User: The target is the NIF system FeS cluster assembly NifU C-terminal domain-containing protein from Candidatus Parcubacteria bacterium.

Target sequence: MAKDKLDKILDQIRPALERDGGNLELVKYDKKQGIVEVHFQGACAHCPLADVTLKNLIEAEITSQMPEVKEVRAV

Starting nanobody, numbered sequentially along the chain: QVQLVESVGGLVQPGDSLRLSCAASGPTSRIIIMAWFRQVPGKEREFVSHILRKGETEYADSVEGRFTISRDSAKRTVYLQMNTLAPEDTAAYYCAAMTGFSLHVFHEEGYNSWGQGTLVTVSS

Expert: The structures and binding effects here are model predictions, so experiments might show something different.

User: Does I32G+F101L+F106Y hurt the nanobody's binding?

Expert: Yes, predicted binding falls sharply. Originally, binder I32 in CDR1 rests on target A60 and E61. In CDR3, F101 lies against target I13, A16, L57, I58 and E61, and F106 meets target L49. The candidate has no reliable pose. Lost hydrophobic bulk at 32 and 101 is a plausible cause, but the edits aren't separated.

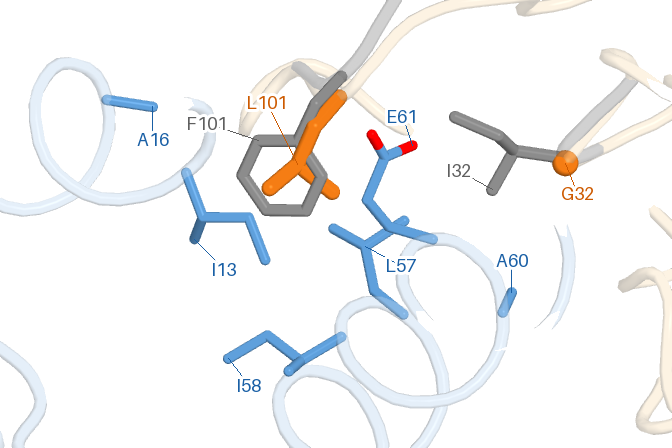
F101L and I32G overlaid on the earlier pose near target I13, L57, A60 and E61, with old side chains gray, new ones orange and target residues blue. In every panel, a dashed line is a polar contact in that particular model; the text goes by what most predictions agree on, which may be fewer bonds.

User: What's the binding outcome of E56Q+F106Y?

Expert: A predicted improvement, making this the baseline. Binder E56 in CDR2 sits against target N56, close to the like charge of target E59. Glutamine keeps that packing and hydrogen-bonds to both, while binder Y106 meets target L49 as phenylalanine does. Relieving the repulsion is the likelier explanation, though neither edit appears alone.

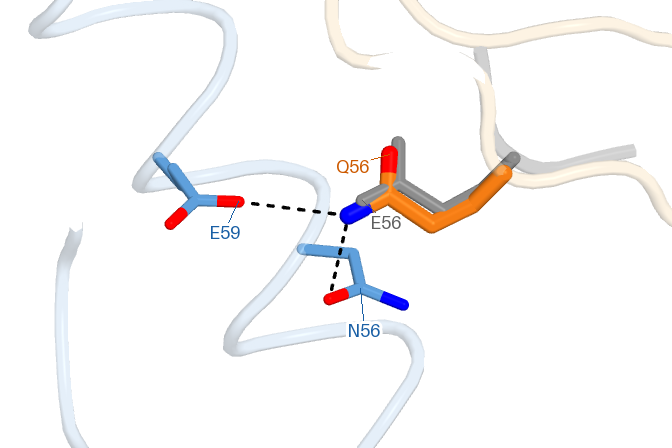
E56Q beside target N56 and E59.

User: Does F101V make this a better binder?

Expert: No, a worse one by prediction. Valine still reaches target I13, L57 and E61 but loses A16 and I58, and binder L103 picks up target D20. The short side chain probably underfills this largely hydrophobic patch between helices.

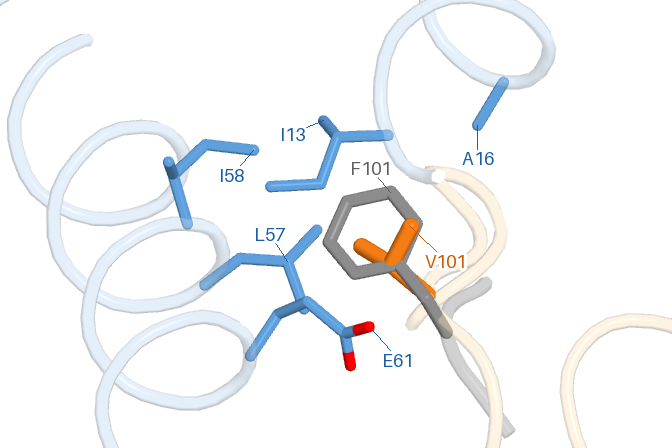
F101V with target I13, A16, L57, I58 and E61.

User: Should R53G be avoided?

Expert: Not necessarily; it's predicted to be neutral, and the baseline stays. Binder R53 in CDR2 lies along target A60, T63 and S64, whereas glycine only grazes A60. New contacts may compensate: binder K54 forms a salt bridge with target E59, binder L52 reaches target L57, and binder L103 reaches target C44.

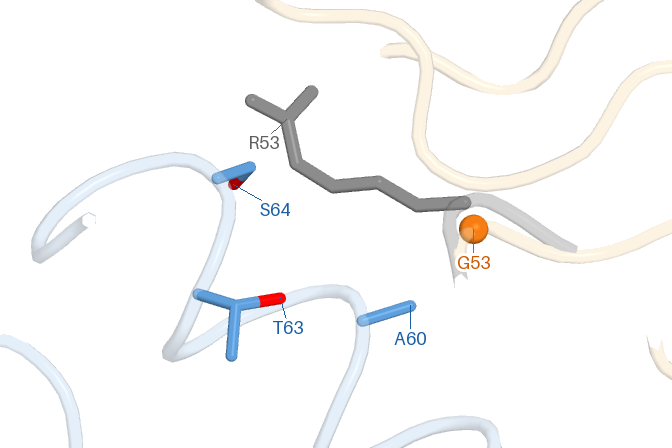
R53G near target A60, T63 and S64.

User: If S29N+R30Y+Y106F were built, would it beat the baseline?

Expert: Probably not; it's predicted to fall short. Binder S29 and R30 in CDR1 brush target S64, with R30 also near Q65, and neither replacement holds a lasting contact. Binder 106 meets target L49 with or without its hydroxyl. These small differences don't clearly explain the drop.

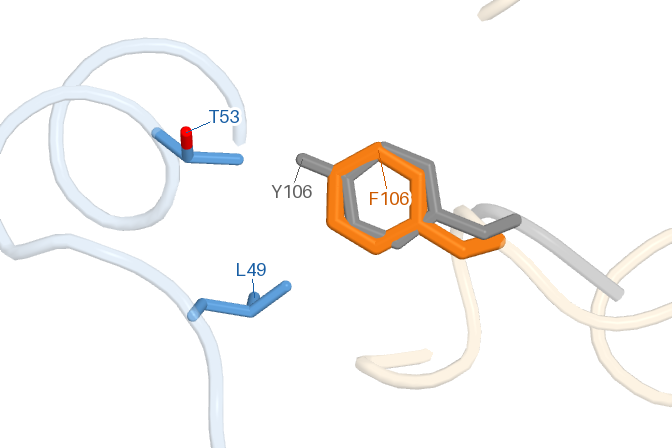
Y106F near target L49 and T53.

User: Would you expect L52I to destabilise the complex?

Expert: Yes, the predicted destabilisation is severe. Binder L52 in CDR2 sits against target N56, and with isoleucine no dependable pose emerges. The two residues are equal in size, so shape is the likely issue: branching next to the backbone may fit poorly here.

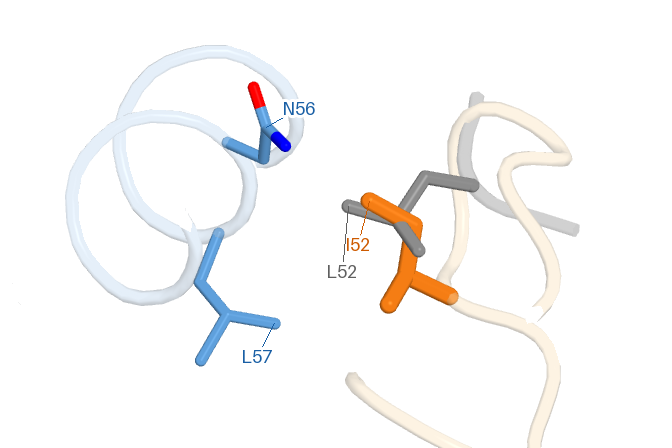
L52I beside target N56 and L57.

User: Does I32G+F101W+S102V hurt binding?

Expert: Yes, heavily, according to the prediction. Glycine removes the binder side chain that covers target A60 and E61, tryptophan enlarges the ring facing target I13 and L57, and valine replaces a CDR3 serine that skims L57. No convincing pose remains. I32G recurs from the first candidate, but both also alter F101, so the cause is unresolved.

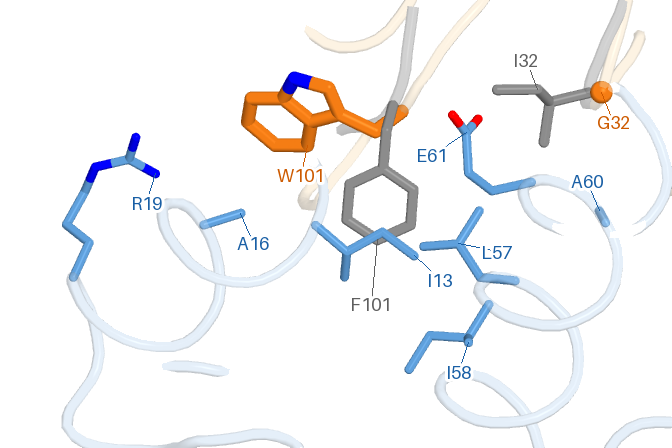
F101W and I32G overlaid on the earlier pose near target I13, A16, R19, L57, A60 and E61.

User: What's the binding outcome of R30K+R53K+L103I?

Expert: A predicted reduction. Binder L103 in CDR3 nestles against target A16, L17 and L49, while isoleucine only brushes that area. Binder K30 has no stable contact, K53 keeps target A60 and S64 but loses T63, and binder Q56 loses its hydrogen bond to target E59. Several conservative edits may add up to a looser fit.

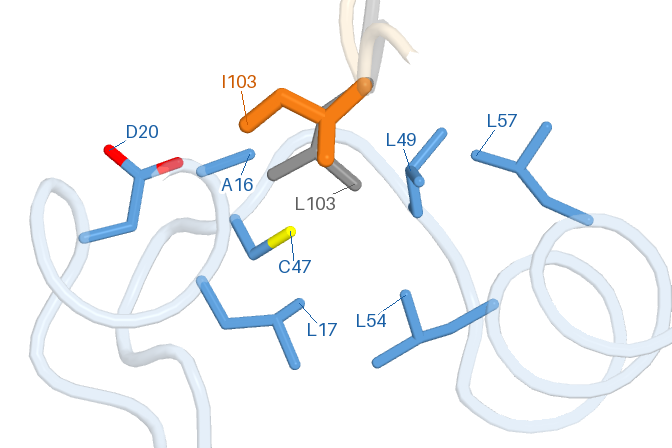
L103I among target A16, L17, D20, L49 and L57.

User: Does R53G+F101Y+V105T make this a better binder?

Expert: No, it's predicted to be far worse, with no trustworthy pose. R53G alone is neutral, which points toward the CDR3 edits. Each adds a hydroxyl to a nonpolar side chain, F101 or V105, that rests on target L57. Burying those groups without partners could be costly.

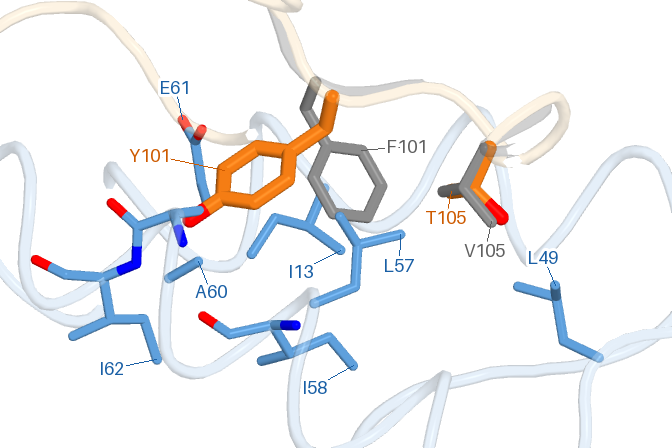
F101Y and V105T overlaid on the earlier pose near target I13, L49, L57, I58 and E61.

User: Should Q56L+S102I+Y106W be avoided?

Expert: As a set, yes; predicted binding drops steeply. Binder L56 still touches target N56 but cannot hydrogen-bond to it or to E59. Binder W106 shifts from target L49 to T53, I102 still only skims target L57, and binder R53 loses target T63. A new salt bridge from binder R30 to target E61 and contact between binder L52 and target L57 apparently don't compensate.

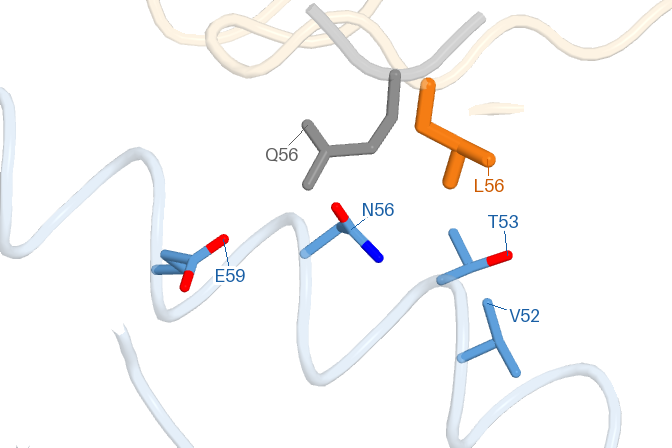
Q56L near target V52, T53, N56 and E59.

User: If I33K+L103V were built, would it beat the baseline?

Expert: Probably not; it's predicted to fall far short. Binder I33 in CDR1 presses on target L57, which lysine hardly reaches. Binder V103 makes only glancing contacts around target A16, L17 and L49, and binder R53 loses target T63. Both edits weaken hydrophobic packing, and lysine also brings a charge toward a nonpolar surface.

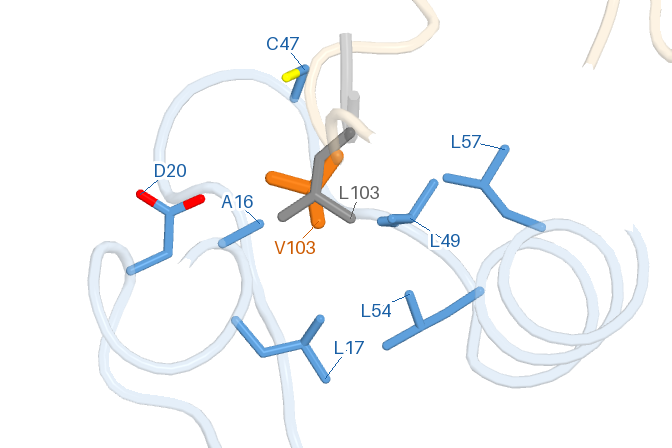
L103V among target A16, L17, D20, L49, L54 and L57.

User: Would you expect I33L+E58Y+L103Y to destabilise the complex?

Expert: Yes, the complex is predicted to be much less stable. Binder L33 loses hold of target L57, and Y58 in CDR2 gives up glutamate's hydrogen bond to target T53. Binder Y103 leaves target A16, L17 and L49 to lie against C47 and D20, hydrogen-bonding to the latter. That seems a poor trade overall.

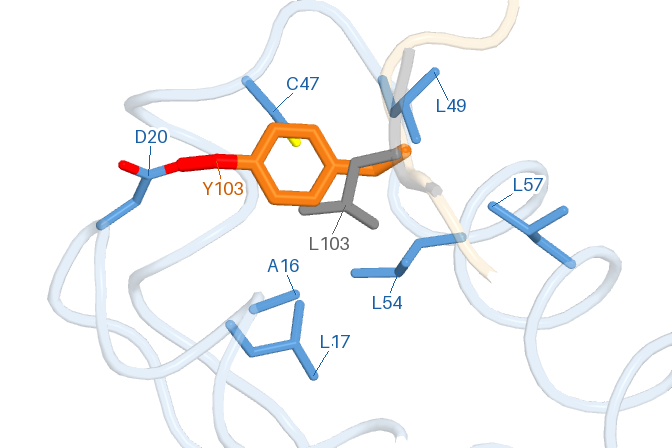
L103Y with target A16, L17, D20, C47 and L49.

User: Does Q56Y hurt binding?

Expert: No, it's predicted to help, and it becomes the baseline. Glutamine's hydrogen bonds to target N56 and E59 disappear, but the ring spreads across target V52, T53 and N56, and binder L52 gains target L57. Broad, uncharged coverage of this helix appears to be worth more than those bonds.

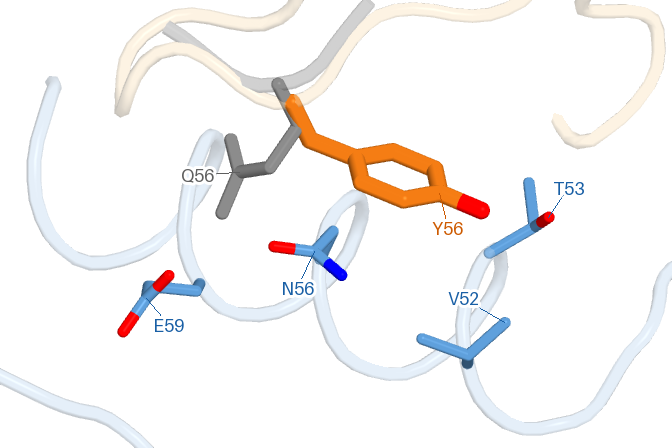
Q56Y with target V52, T53, N56 and E59.

User: What's the binding outcome of L103V alone?

Expert: No meaningful predicted shift, so the baseline keeps leucine. Valine trades target A16, L17 and L49 for C47 in a target loop. This suggests I33K drives the loss in I33K+L103V, although that candidate comes from a different baseline.

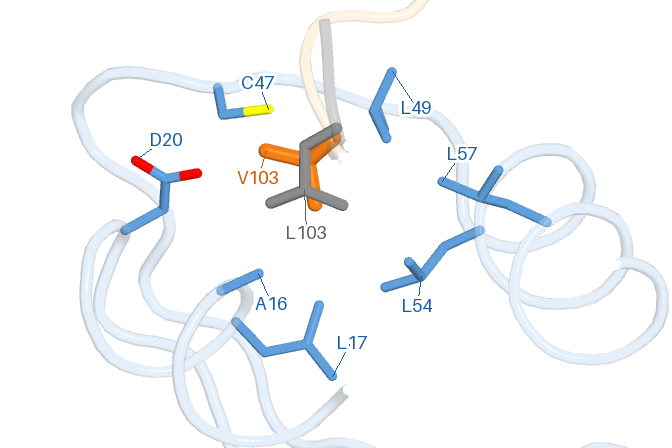
L103V near target A16, L17, C47 and L49.

User: Does R30G+L52T make this a better binder?

Expert: No, a much worse one in the prediction. In this baseline, binder R30 hydrogen-bonds to target S64 and lies against Q65, while glycine just brushes S64. Binder T52 loses target N56 and L57 and only grazes A60. Threonine branches next to the backbone like isoleucine, which may matter again, but R30G could contribute too.

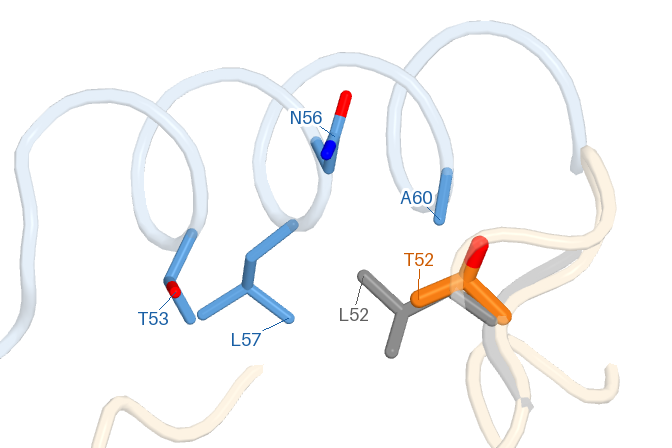
L52T near target T53, N56, L57 and A60.

User: Should R30V+I32L be avoided?

Expert: As a pair, yes; predicted binding drops. Binder V30 loses arginine's contacts with target S64 and Q65, while L32 covers target A60 and E61 as isoleucine does. Binder F101 gains target I58, and binder R53 loses target T63. Losing R30 is the more obvious suspect, though it isn't isolated.

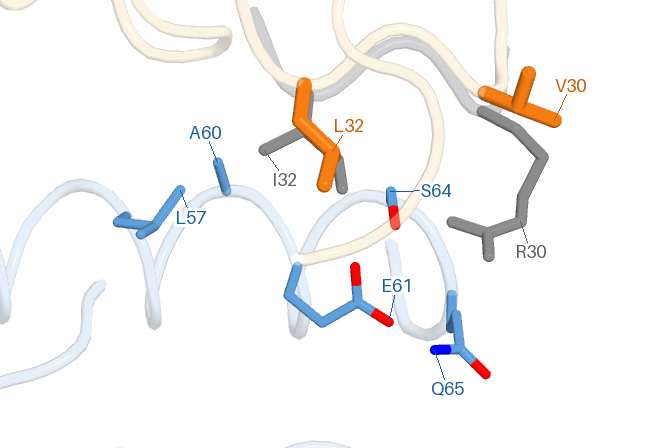
I32L and R30V near target A60, E61, S64 and Q65.

User: If F101Y+Y106F were built, would it beat the baseline?

Expert: Probably not; it's predicted to be far weaker, and no credible pose is found. The edits add a hydroxyl to the binder ring facing target I13, A16, L57 and E61, and remove one beside target L49. Other designs with F106 do find a pose, whereas neither with Y101 does, so the added hydroxyl is the likelier problem.

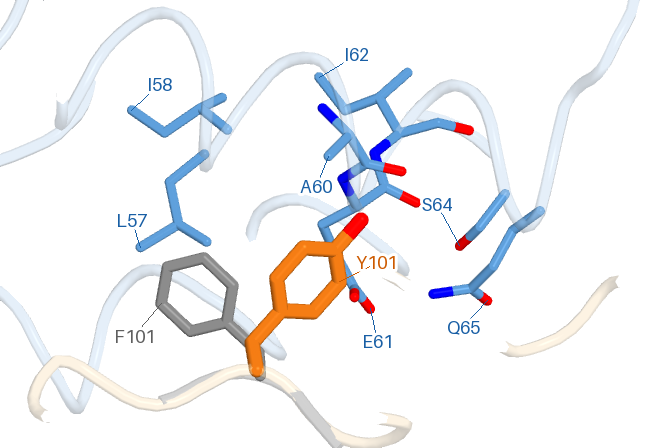
F101Y overlaid on the earlier pose near target L57, I58, E61 and I62.

User: Would you expect M98R+F101M to destabilise the complex?

Expert: No, predicted stability stays about the same, and the baseline is unchanged. Binder M98 in CDR3 only skims target L57, and arginine makes no lasting contact. Binder M101 keeps target I13 and L57, exchanging A16 and E61 for I58, while binder R30 settles against target S64. A long, flexible, nonpolar side chain seems able to stand in for the ring.

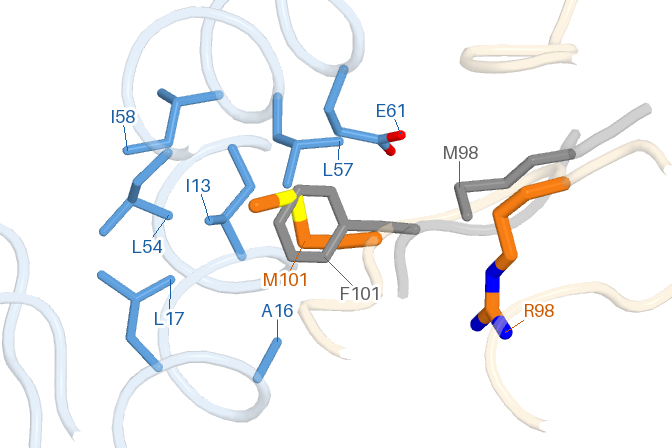
F101M and M98R near target I13, A16, L57, I58 and E61.

User: Does I32L+L52F+H107E hurt binding?

Expert: No, it's predicted to help, and it becomes the baseline. Binder L32 keeps target A60 and E61, F52 keeps target N56 and L57, and position 107 in CDR3 has no persistent contact before or after. Binder F101 gains target I58, while binder Y56 loses target T53. The larger ring at 52 may cover the helix better, but the contacts don't show which edit is responsible.

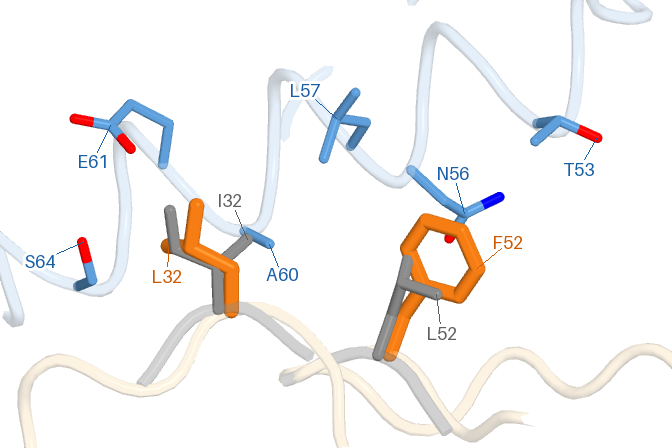
I32L and L52F with target N56, L57, A60 and E61.

User: Which design is best overall?

Expert: That latest baseline, which carries I32L+L52F+E56Y+F106Y+H107E relative to the start. It is predicted to bind far better, with a confidently modelled interface.

Its sequence is: QVQLVESVGGLVQPGDSLRLSCAASGPTSRILIMAWFRQVPGKEREFVSHIFRKGYTEYADSVEGRFTISRDSAKRTVYLQMNTLAPEDTAAYYCAAMTGFSLHVYEEEGYNSWGQGTLVTVSS

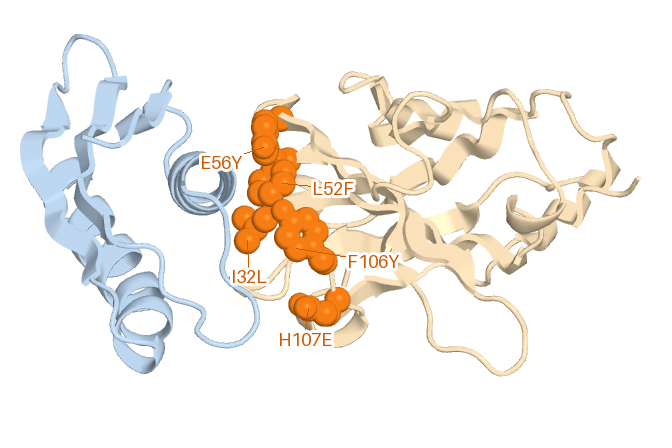
The whole final complex, with the target pale blue, the binder pale orange and side chains that differ from the start as orange spheres.

User: What does this target want from a binder?

Expert: The predictions favor hydrophobic coverage centred on target L57, which binder I33, F52, F101 and V105 surround. Position 101 also reaches target I13, A16 and I58 and prefers a sizeable nonpolar side chain: phenylalanine, or possibly methionine. Isoleucine or leucine at binder 32 covers target A60 and E61, while L103 and Y106 meet target L49.

In CDR2, they favor leucine or phenylalanine at 52 and an uncharged residue at 56, with tyrosine best among those tried. Polar contacts complete the interface, with binder E58 hydrogen-bonding to target T53 and binder K54 to the backbone of target K70, though neither is tested alone. R30 looks worth keeping, since every candidate replacing it fares worse, albeit with other edits. Binder 53 tolerates glycine, and 103 tolerates valine.

The clearest edits to avoid are L52I and F101V, each predicted to weaken binding by itself. Evidence from combined edits also cautions against glycine at binder 32, threonine at 52, tyrosine at 101, lysine at 33 facing target L57, and a negative charge at 56 beside target E59.